# Mutating a nanobody against a sulfotransferase family protein

The starting design is a nanobody (VHH) that sits against a largely helical, acidic patch of a sulfotransferase family protein. All structures and binding effects here are computed predictions, with nothing measured experimentally.

Target sequence: MKYIFVAGAPGSKWSSVCKNIYYSDSIDQTDASEDREYWHDASGQLDLMHIGAYFDPGMEFGDFFDNINKYTKEECEVEFDRPFSGEGVRIIKSHVFAHHIDFLKDNWPDCPIVLVHRDNDACIGWWVRCGHFDITYPLYHKYYVNLKEMSKIIDDQNRDIVNAWKRYGGISPRDNRDLADILKINQPSEEYEQDYNLKDIGVKVI

Starting nanobody: EVQLVESGGGVVQPGGSLRLSCVASRIISRLENVAWYRQTPGNQRDWLATIGRNDFIIYADSVKGRFTVSRDNAKNTVYLQMNSLRPEDTALYYCRDYTTDYWGQGTLVTVSS

The two are predicted to dock like this:
Amino acid sequence: MKYIFVAGAPGSKWSSVCKNIYYSDSIDQTDASEDREYWHDASGQLDLMHIGAYFDPGMEFGDFFDNINKYTKEECEVEFDRPFSGEGVRIIKSHVFAHHIDFLKDNWPDCPIVLVHRDNDACIGWWVRCGHFDITYPLYHKYYVNLKEMSKIIDDQNRDIVNAWKRYGGISPRDNRDLADILKINQPSEEYEQDYNLKDIGVKVI
Amino acid sequence: EVQLVESGGGVVQPGGSLRLSCVASRIISRLENVAWYRQTPGNQRDWLATIGRNDFIIYADSVKGRFTVSRDNAKNTVYLQMNSLRPEDTALYYCRDYTTDYWGQGTLVTVSS
């Protein structure tokens, strides 16, 4: 197992799921840097969104991921590996993976995919509450256009995640400890443990 | 339908250099994500290098350090600079535009003494 793929719609709290596994000793953390800590300040309280490399069109990595299914396995692996220099399992997180689950399964059948789902309205509400329309991520413009287009992106990604669950099945972790066991990684640091028993959040590993 | 035209192929001695060009027709307004491939008879096309949006550039291990890809947006052209050529680099070379999924017809490179 070289990679753990993570997908979730904007506002799904998929970033919290990523953080919960990131601090495992099994994970290559060499992609971390101050330049790759993405913060937002919703309601005057600074909150860390992402740690390490974040792969999507317009980000530092993953510029072709909206069309990843047209690329060879070798092209993808060069990009996946680019921010890393250490040992361990590499977390590759991208929103657009929601649309390319079959491609990932076909090319990396031995690598788990962590799929995060959250009710569409909850995703939109969280996105707005975090102030994401009022802050600047690195330049990917599509997700910040307006509420209507963001809602469609969330709907489409959540639909494809649910369809992937139906097609591949998968395992729902009971908690963060169970998630690490399912992924076959060492337990992460206790200080990043989060309760997945929120009513609106679903996680499956396929 | 031919939407991409490769050029710059030819015969060169081992250790030599060639520069290939991939020019988009007027129908393709902008080359954003372009790869170079090569093919020998009876074999699948082998990926060599990709140049994409922004500063995205990657190479296959077999050509890294010898081949360089670049783009001239004003000419709507992508280049492949091939240095330190070897007999095993003899092939038909193609460019592919990932946005339109068009392929060129290829340009032949022959490396022989």

Numbering is sequential along each chain, not by an antibody scheme. The nanobody's framework Trp47 packs against target Glu74 and Glu75, and Trp47, Thr50 and Tyr98 all hydrogen-bond to Glu75. In CDR2, Arg53 forms salt bridges with target Asp63 and Asp66, Asn54 hydrogen-bonds to Asp63, Phe56 rests on Phe64, and Ile58 lies against Glu75 and Val78. In CDR3, Arg96 and Tyr98 hydrogen-bond to target Lys70.

Every mutation is in the nanobody. Each design is compared with the parent sequence, the best one up to that point.

## Tyr98Glu

What happens when Tyr98 in CDR3 becomes glutamate?

The design is predicted to bind worse, and no reliable pose emerges. Tyr98 packed against target Lys70, Tyr71 and Glu75. Glutamate gives up that ring and probably brings a repelling charge close to Glu75.

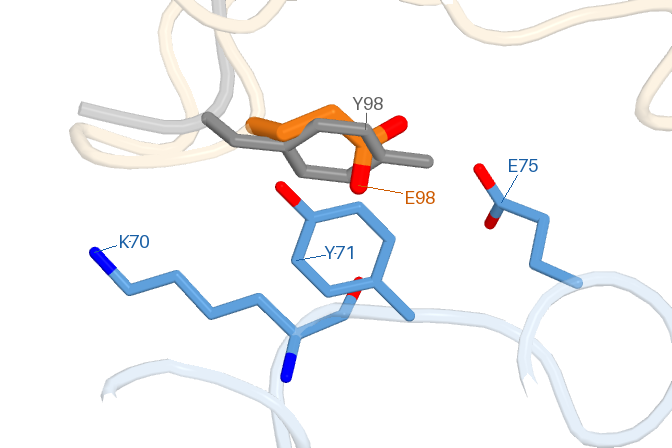
Tyr98Glu, overlaid on the parent's pose near target Lys70, Tyr71 and Glu75, with the old side chain gray, the new one orange and target residues blue. Dashes in these pictures mark polar contacts in a single prediction; only those that persist from model to model count as bonds in the text.

## Tyr98Arg

How does arginine fare at the same position?

Predicted affinity falls. A positive charge might seem suited to target Glu75, but the model cannot place this nanobody with confidence. Here, charge apparently does not make up for the tyrosine's packing and hydrogen bonding.

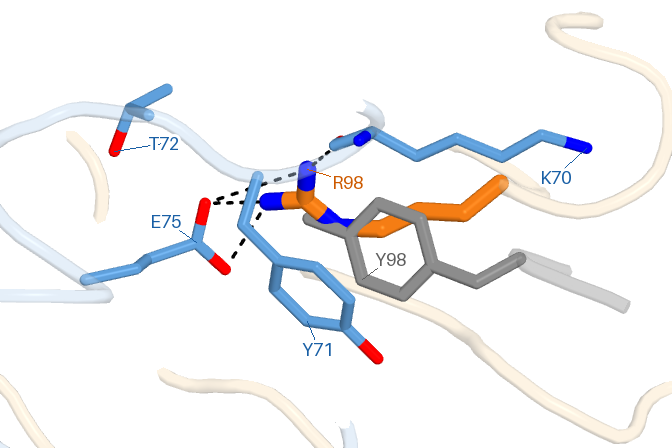
Tyr98Arg with target Lys70, Tyr71, Thr72 and Glu75.

## Asn33Met/Ile58Phe

What follows from methionine at 33 in CDR1 and phenylalanine at 58 in CDR2?

The pair is predicted to impair binding, leaving the pose uncertain. Asn33 only grazed target Tyr71, while Ile58 packed on Glu75 and Val78. Either larger side chain could crowd the interface, but their effects cannot be separated.

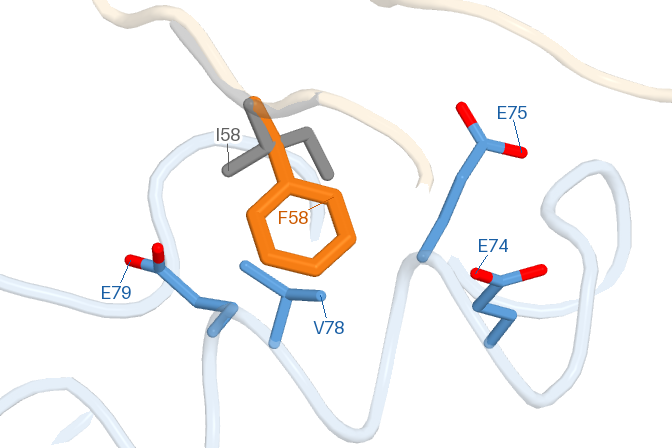
Ile58Phe, overlaid on the parent's pose near target Glu74, Glu75, Val78 and Glu79.

## Ile58Leu/Tyr98Arg

What if leucine at 58 accompanies arginine at 98?

This design is predicted to bind better and becomes the parent sequence. Leu58 keeps the packing on target Glu75 and Val78 and also reaches Glu79. Arg98 packs on Lys70 and Tyr71, hydrogen-bonds to the Lys70 backbone and forms a salt bridge with Glu75. Nanobody Phe56 gains contact with Tyr71, although Trp47 loses its hydrogen bond to Glu75, and Arg53 and Asn54 lose theirs to Asp63.

Since Tyr98Arg alone lowered predicted affinity, Leu58 makes the difference in this background, perhaps because its branching fits the helix surface better.

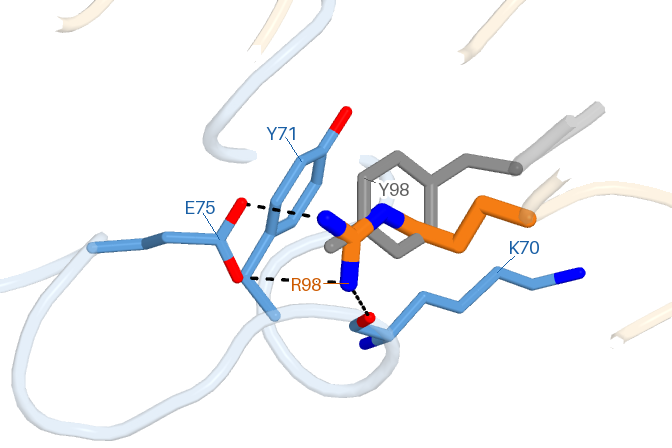
Tyr98Arg with target Lys70, Tyr71 and Glu75.

## Phe56Tyr

What does adding a hydroxyl to Phe56 in CDR2 do?

It is expected to reduce affinity sharply, and the pose becomes unreliable. Phe56 packed against target Phe64 and Tyr71. A hydroxyl in this aromatic cluster may lack room or a hydrogen-bonding partner.

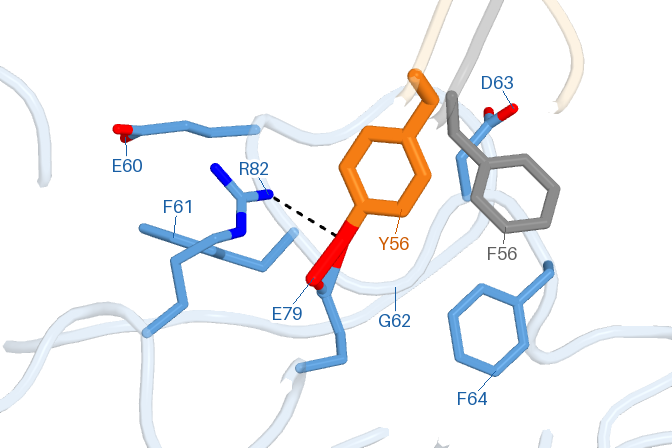
Phe56Tyr with target residues including Asp63, Phe64, Glu79 and Arg82.

## Gly52Asn

How does the design respond when Gly52 in CDR2 gains a side chain?

Predicted affinity falls steeply, with no dependable pose. Gly52 had no steady target contact, so lost contacts cannot explain this. The loop may need glycine's small size or backbone freedom.

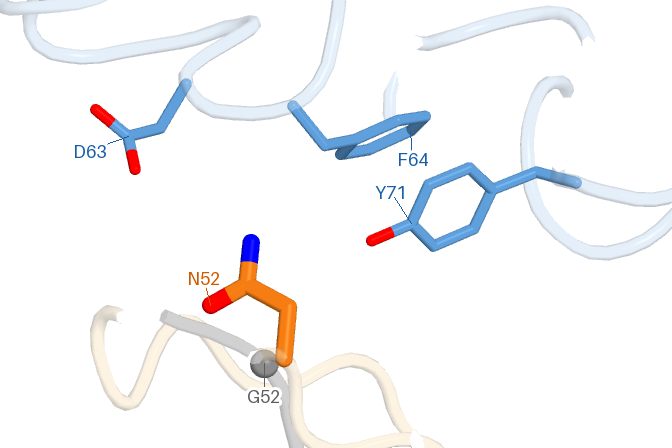
Gly52Asn with target Asp63, Phe64 and Tyr71.

## Arg98Gln

What is the effect of neutral glutamine at 98?

The design is predicted to bind far worse, and its placement is unresolved. Glutamine cannot reproduce the salt bridge from Arg98 to target Glu75 and may pack less well on Lys70 and Tyr71. This parent seems to depend on those interactions.

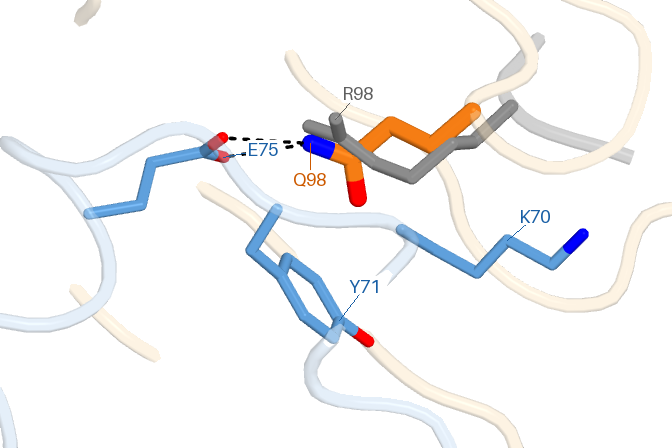
Arg98Gln with target Lys70, Tyr71 and Glu75.

## Ala35Leu

What comes of enlarging Ala35 in CDR1 to leucine?

The mutation is predicted to impair binding severely, and no convincing complex forms. Ala35 made no consistent target contact, leaving the cause unclear. Leucine might displace neighboring nanobody side chains that do.

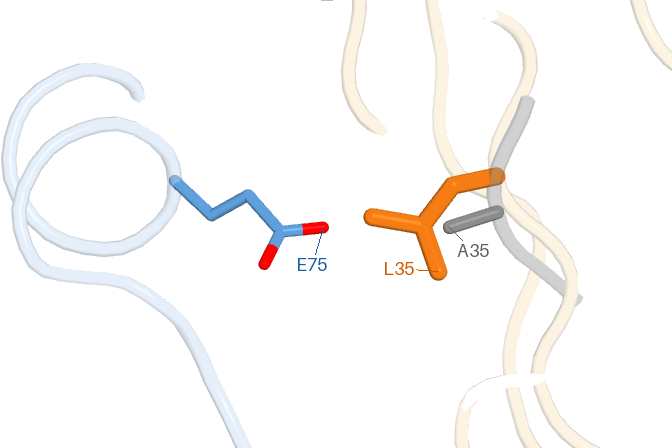
Ala35Leu with target Glu75.

## Ile57Trp/Arg98Phe

How do aromatic residues at both 57 in CDR2 and 98 perform?

Predicted affinity falls a long way, and the model settles on no pose. Phenylalanine cannot keep Arg98's salt bridge to target Glu75. Ile57 hydrogen-bonded to target Arg82 through its backbone, which tryptophan could retain or shift. Neither mutation can be singled out.

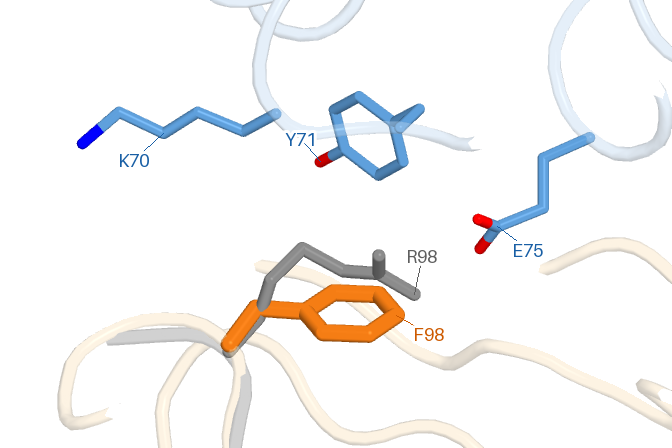
Arg98Phe, overlaid on the parent's pose near target Lys70, Tyr71 and Glu75.

## Thr50Val/Phe56Tyr

What results from valine at 50 together with tyrosine at 56, both in CDR2?

The combination is expected to reduce affinity greatly, with the pose in doubt. Valine resembles threonine in shape but lacks the hydroxyl for bonding to target Glu75. However, Phe56Tyr alone already caused a large predicted loss, so the cost of Val50 is unknown.

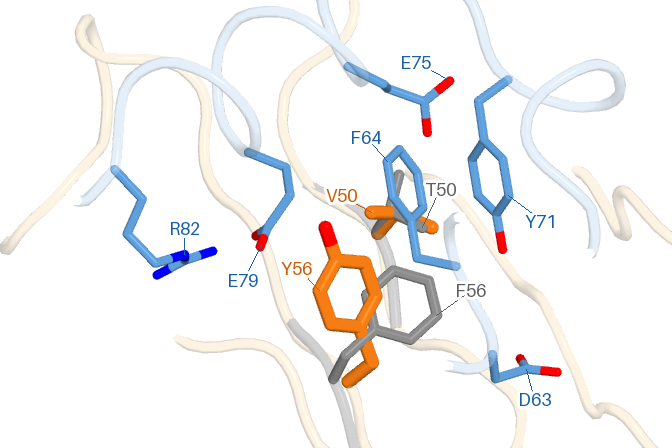
Thr50Val/Phe56Tyr, overlaid on the parent's pose near target residues including Phe64, Tyr71 and Glu75.

## Asn54Trp

What does tryptophan do in place of Asn54 in CDR2?

The design is predicted to bind much worse and cannot be reliably positioned. Asn54 only brushed target Asp63 in this parent, so its contacts explain little. A bulky ring may clash or distort the loop.

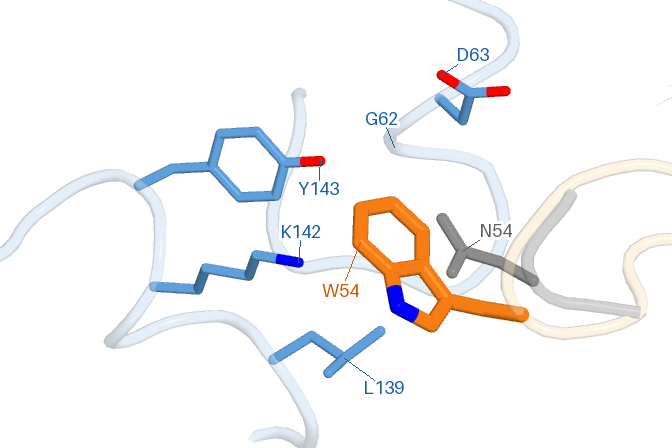
Asn54Trp with target Gly62, Asp63, Leu139, Lys142 and Tyr143.

## Phe56Pro

How does proline behave at 56?

Predicted affinity falls drastically, without a trustworthy pose. Proline removes the ring that packed on target Phe64 and Tyr71, and its constrained backbone could also reshape CDR2.

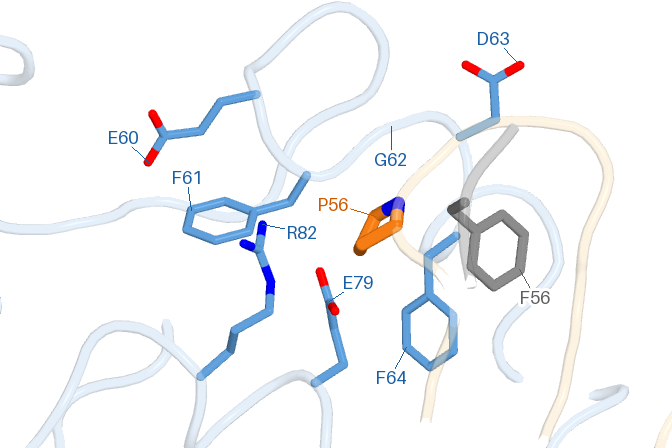
Phe56Pro with target residues including Asp63, Phe64, Glu79 and Arg82.

## Phe56Val/Tyr59Ser

What happens when Phe56 and Tyr59 in CDR2 both shrink?

These mutations are predicted to impair binding heavily, and the pose is undetermined. Valine is hydrophobic but probably too short to span target Phe64 and Tyr71. Tyr59 had only marginal contact with Val78, yet its replacement may also contribute.

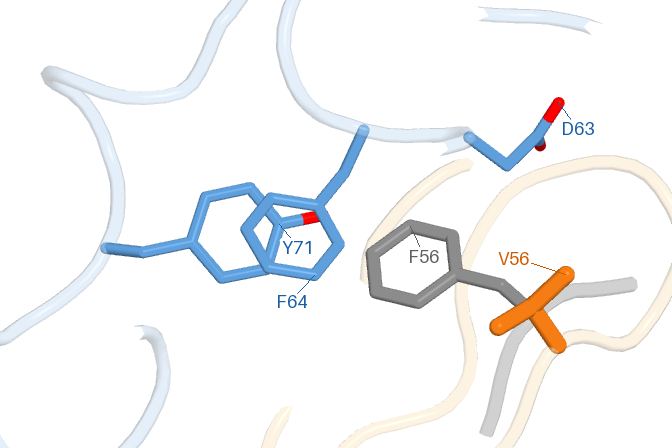
Phe56Val with target Asp63, Phe64 and Tyr71.

## Asn33Ile

What changes with isoleucine at 33 in CDR1?

The mutation is expected to enhance affinity greatly and is carried into the parent sequence. Asn33 had come to pack against and hydrogen-bond to target Tyr71. Ile33 gives up that bond but packs on both Tyr71 and Lys70, suggesting that the ring and the lysine's hydrocarbon stem favor a compact nonpolar partner.

Elsewhere in the nanobody, Trp47 regains its hydrogen bond to Glu75, and Thr50 now packs on Tyr71 and Glu75. Phe56 loses contact with Tyr71, and Arg98 loses its bond to the Lys70 backbone.

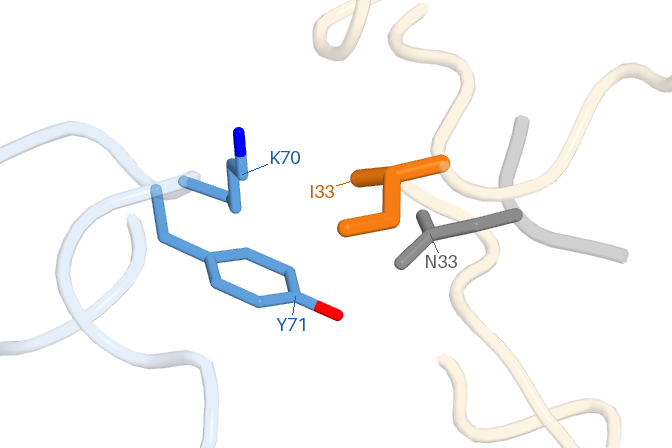
Asn33Ile with target Lys70 and Tyr71.

## Arg98Ser

How does a small serine do at 98?

It is predicted to improve binding, and this design becomes the parent sequence. Arg98's salt bridge to target Glu75 disappears and Ser98 scarcely reaches Lys70, but nanobody Phe56 recovers its packing on Tyr71.

Glutamine also removed the charge, with the opposite result, but that was before Ile33. With Ile33 covering Lys70 and Tyr71, a long side chain at 98 may be dispensable, and a small one may let the interface settle.

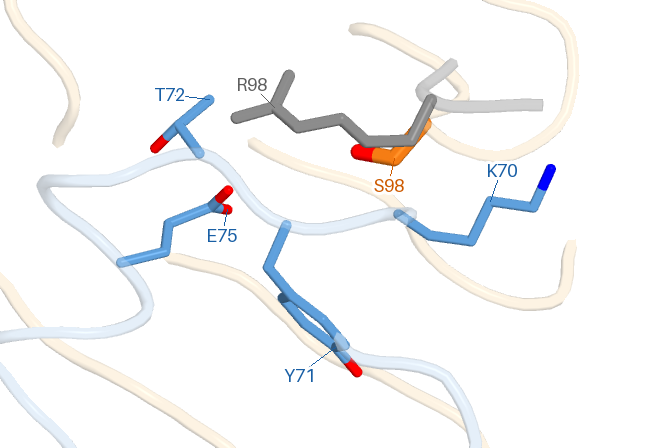
Arg98Ser with target Lys70, Tyr71, Thr72 and Glu75.

## Thr50Pro

What is the result of proline at 50 in CDR2?

The design is predicted to bind far worse, with no credible pose. Thr50 packed on target Tyr71 and Glu75 and hydrogen-bonded to Glu75. Proline cannot donate that bond and may disturb the backbone too.

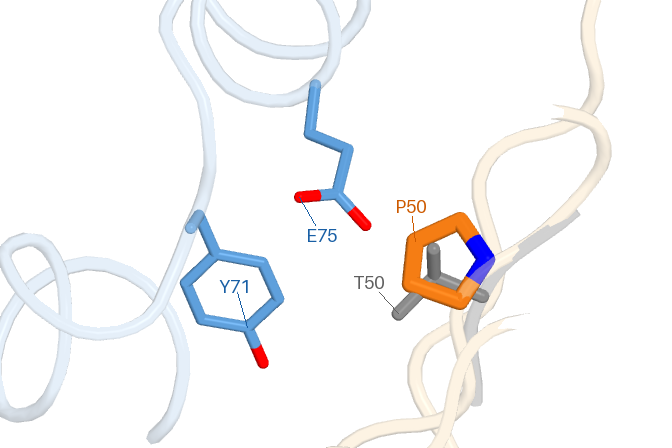
Thr50Pro, overlaid on the parent's pose near target Tyr71 and Glu75.

## The resulting nanobody

The best design carries Asn33Ile/Ile58Leu/Tyr98Ser. It is predicted to bind far better than the start, with a confidently modelled interface.

Final sequence: EVQLVESGGGVVQPGGSLRLSCVASRIISRLEIVAWYRQTPGNQRDWLATIGRNDFILYADSVKGRFTVSRDNAKNTVYLQMNSLRPEDTALYYCRDSTTDYWGQGTLVTVSS

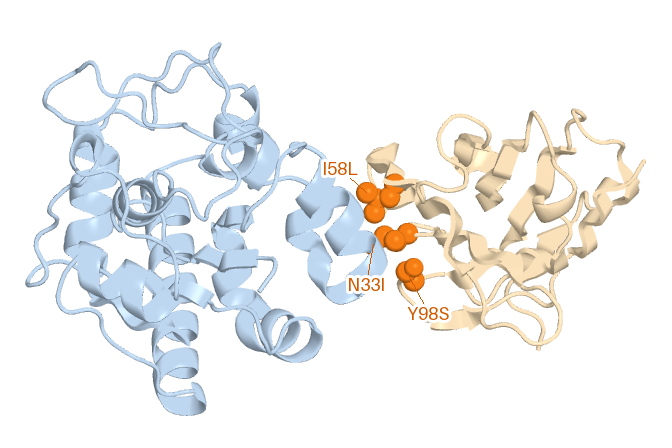
The final complex, with the target pale blue, the nanobody pale orange and the side chains that differ from the start as orange spheres.

## What this target wants

The predictions favor close packing around target Tyr71, supported by hydrogen bonds to Glu75. On the nanobody, that means isoleucine at 33 against Lys70 and Tyr71, phenylalanine at 56 against Phe64, Tyr71 and Glu79, and leucine at 58 against Tyr71, Glu75 and Glu79. Trp47 and Thr50 combine packing with hydrogen bonds to Glu75, while Arg53 lies against Asp63 and hydrogen-bonds to Asn67.

Position 98 depends on its neighbors: with Ile33 and Leu58 present, serine is favored over arginine despite the acidic surface. The predictions argue against glutamate at 98, proline at 50, tyrosine or proline at 56, and added bulk at 35, 52 or 54, even though those last three positions make little direct contact.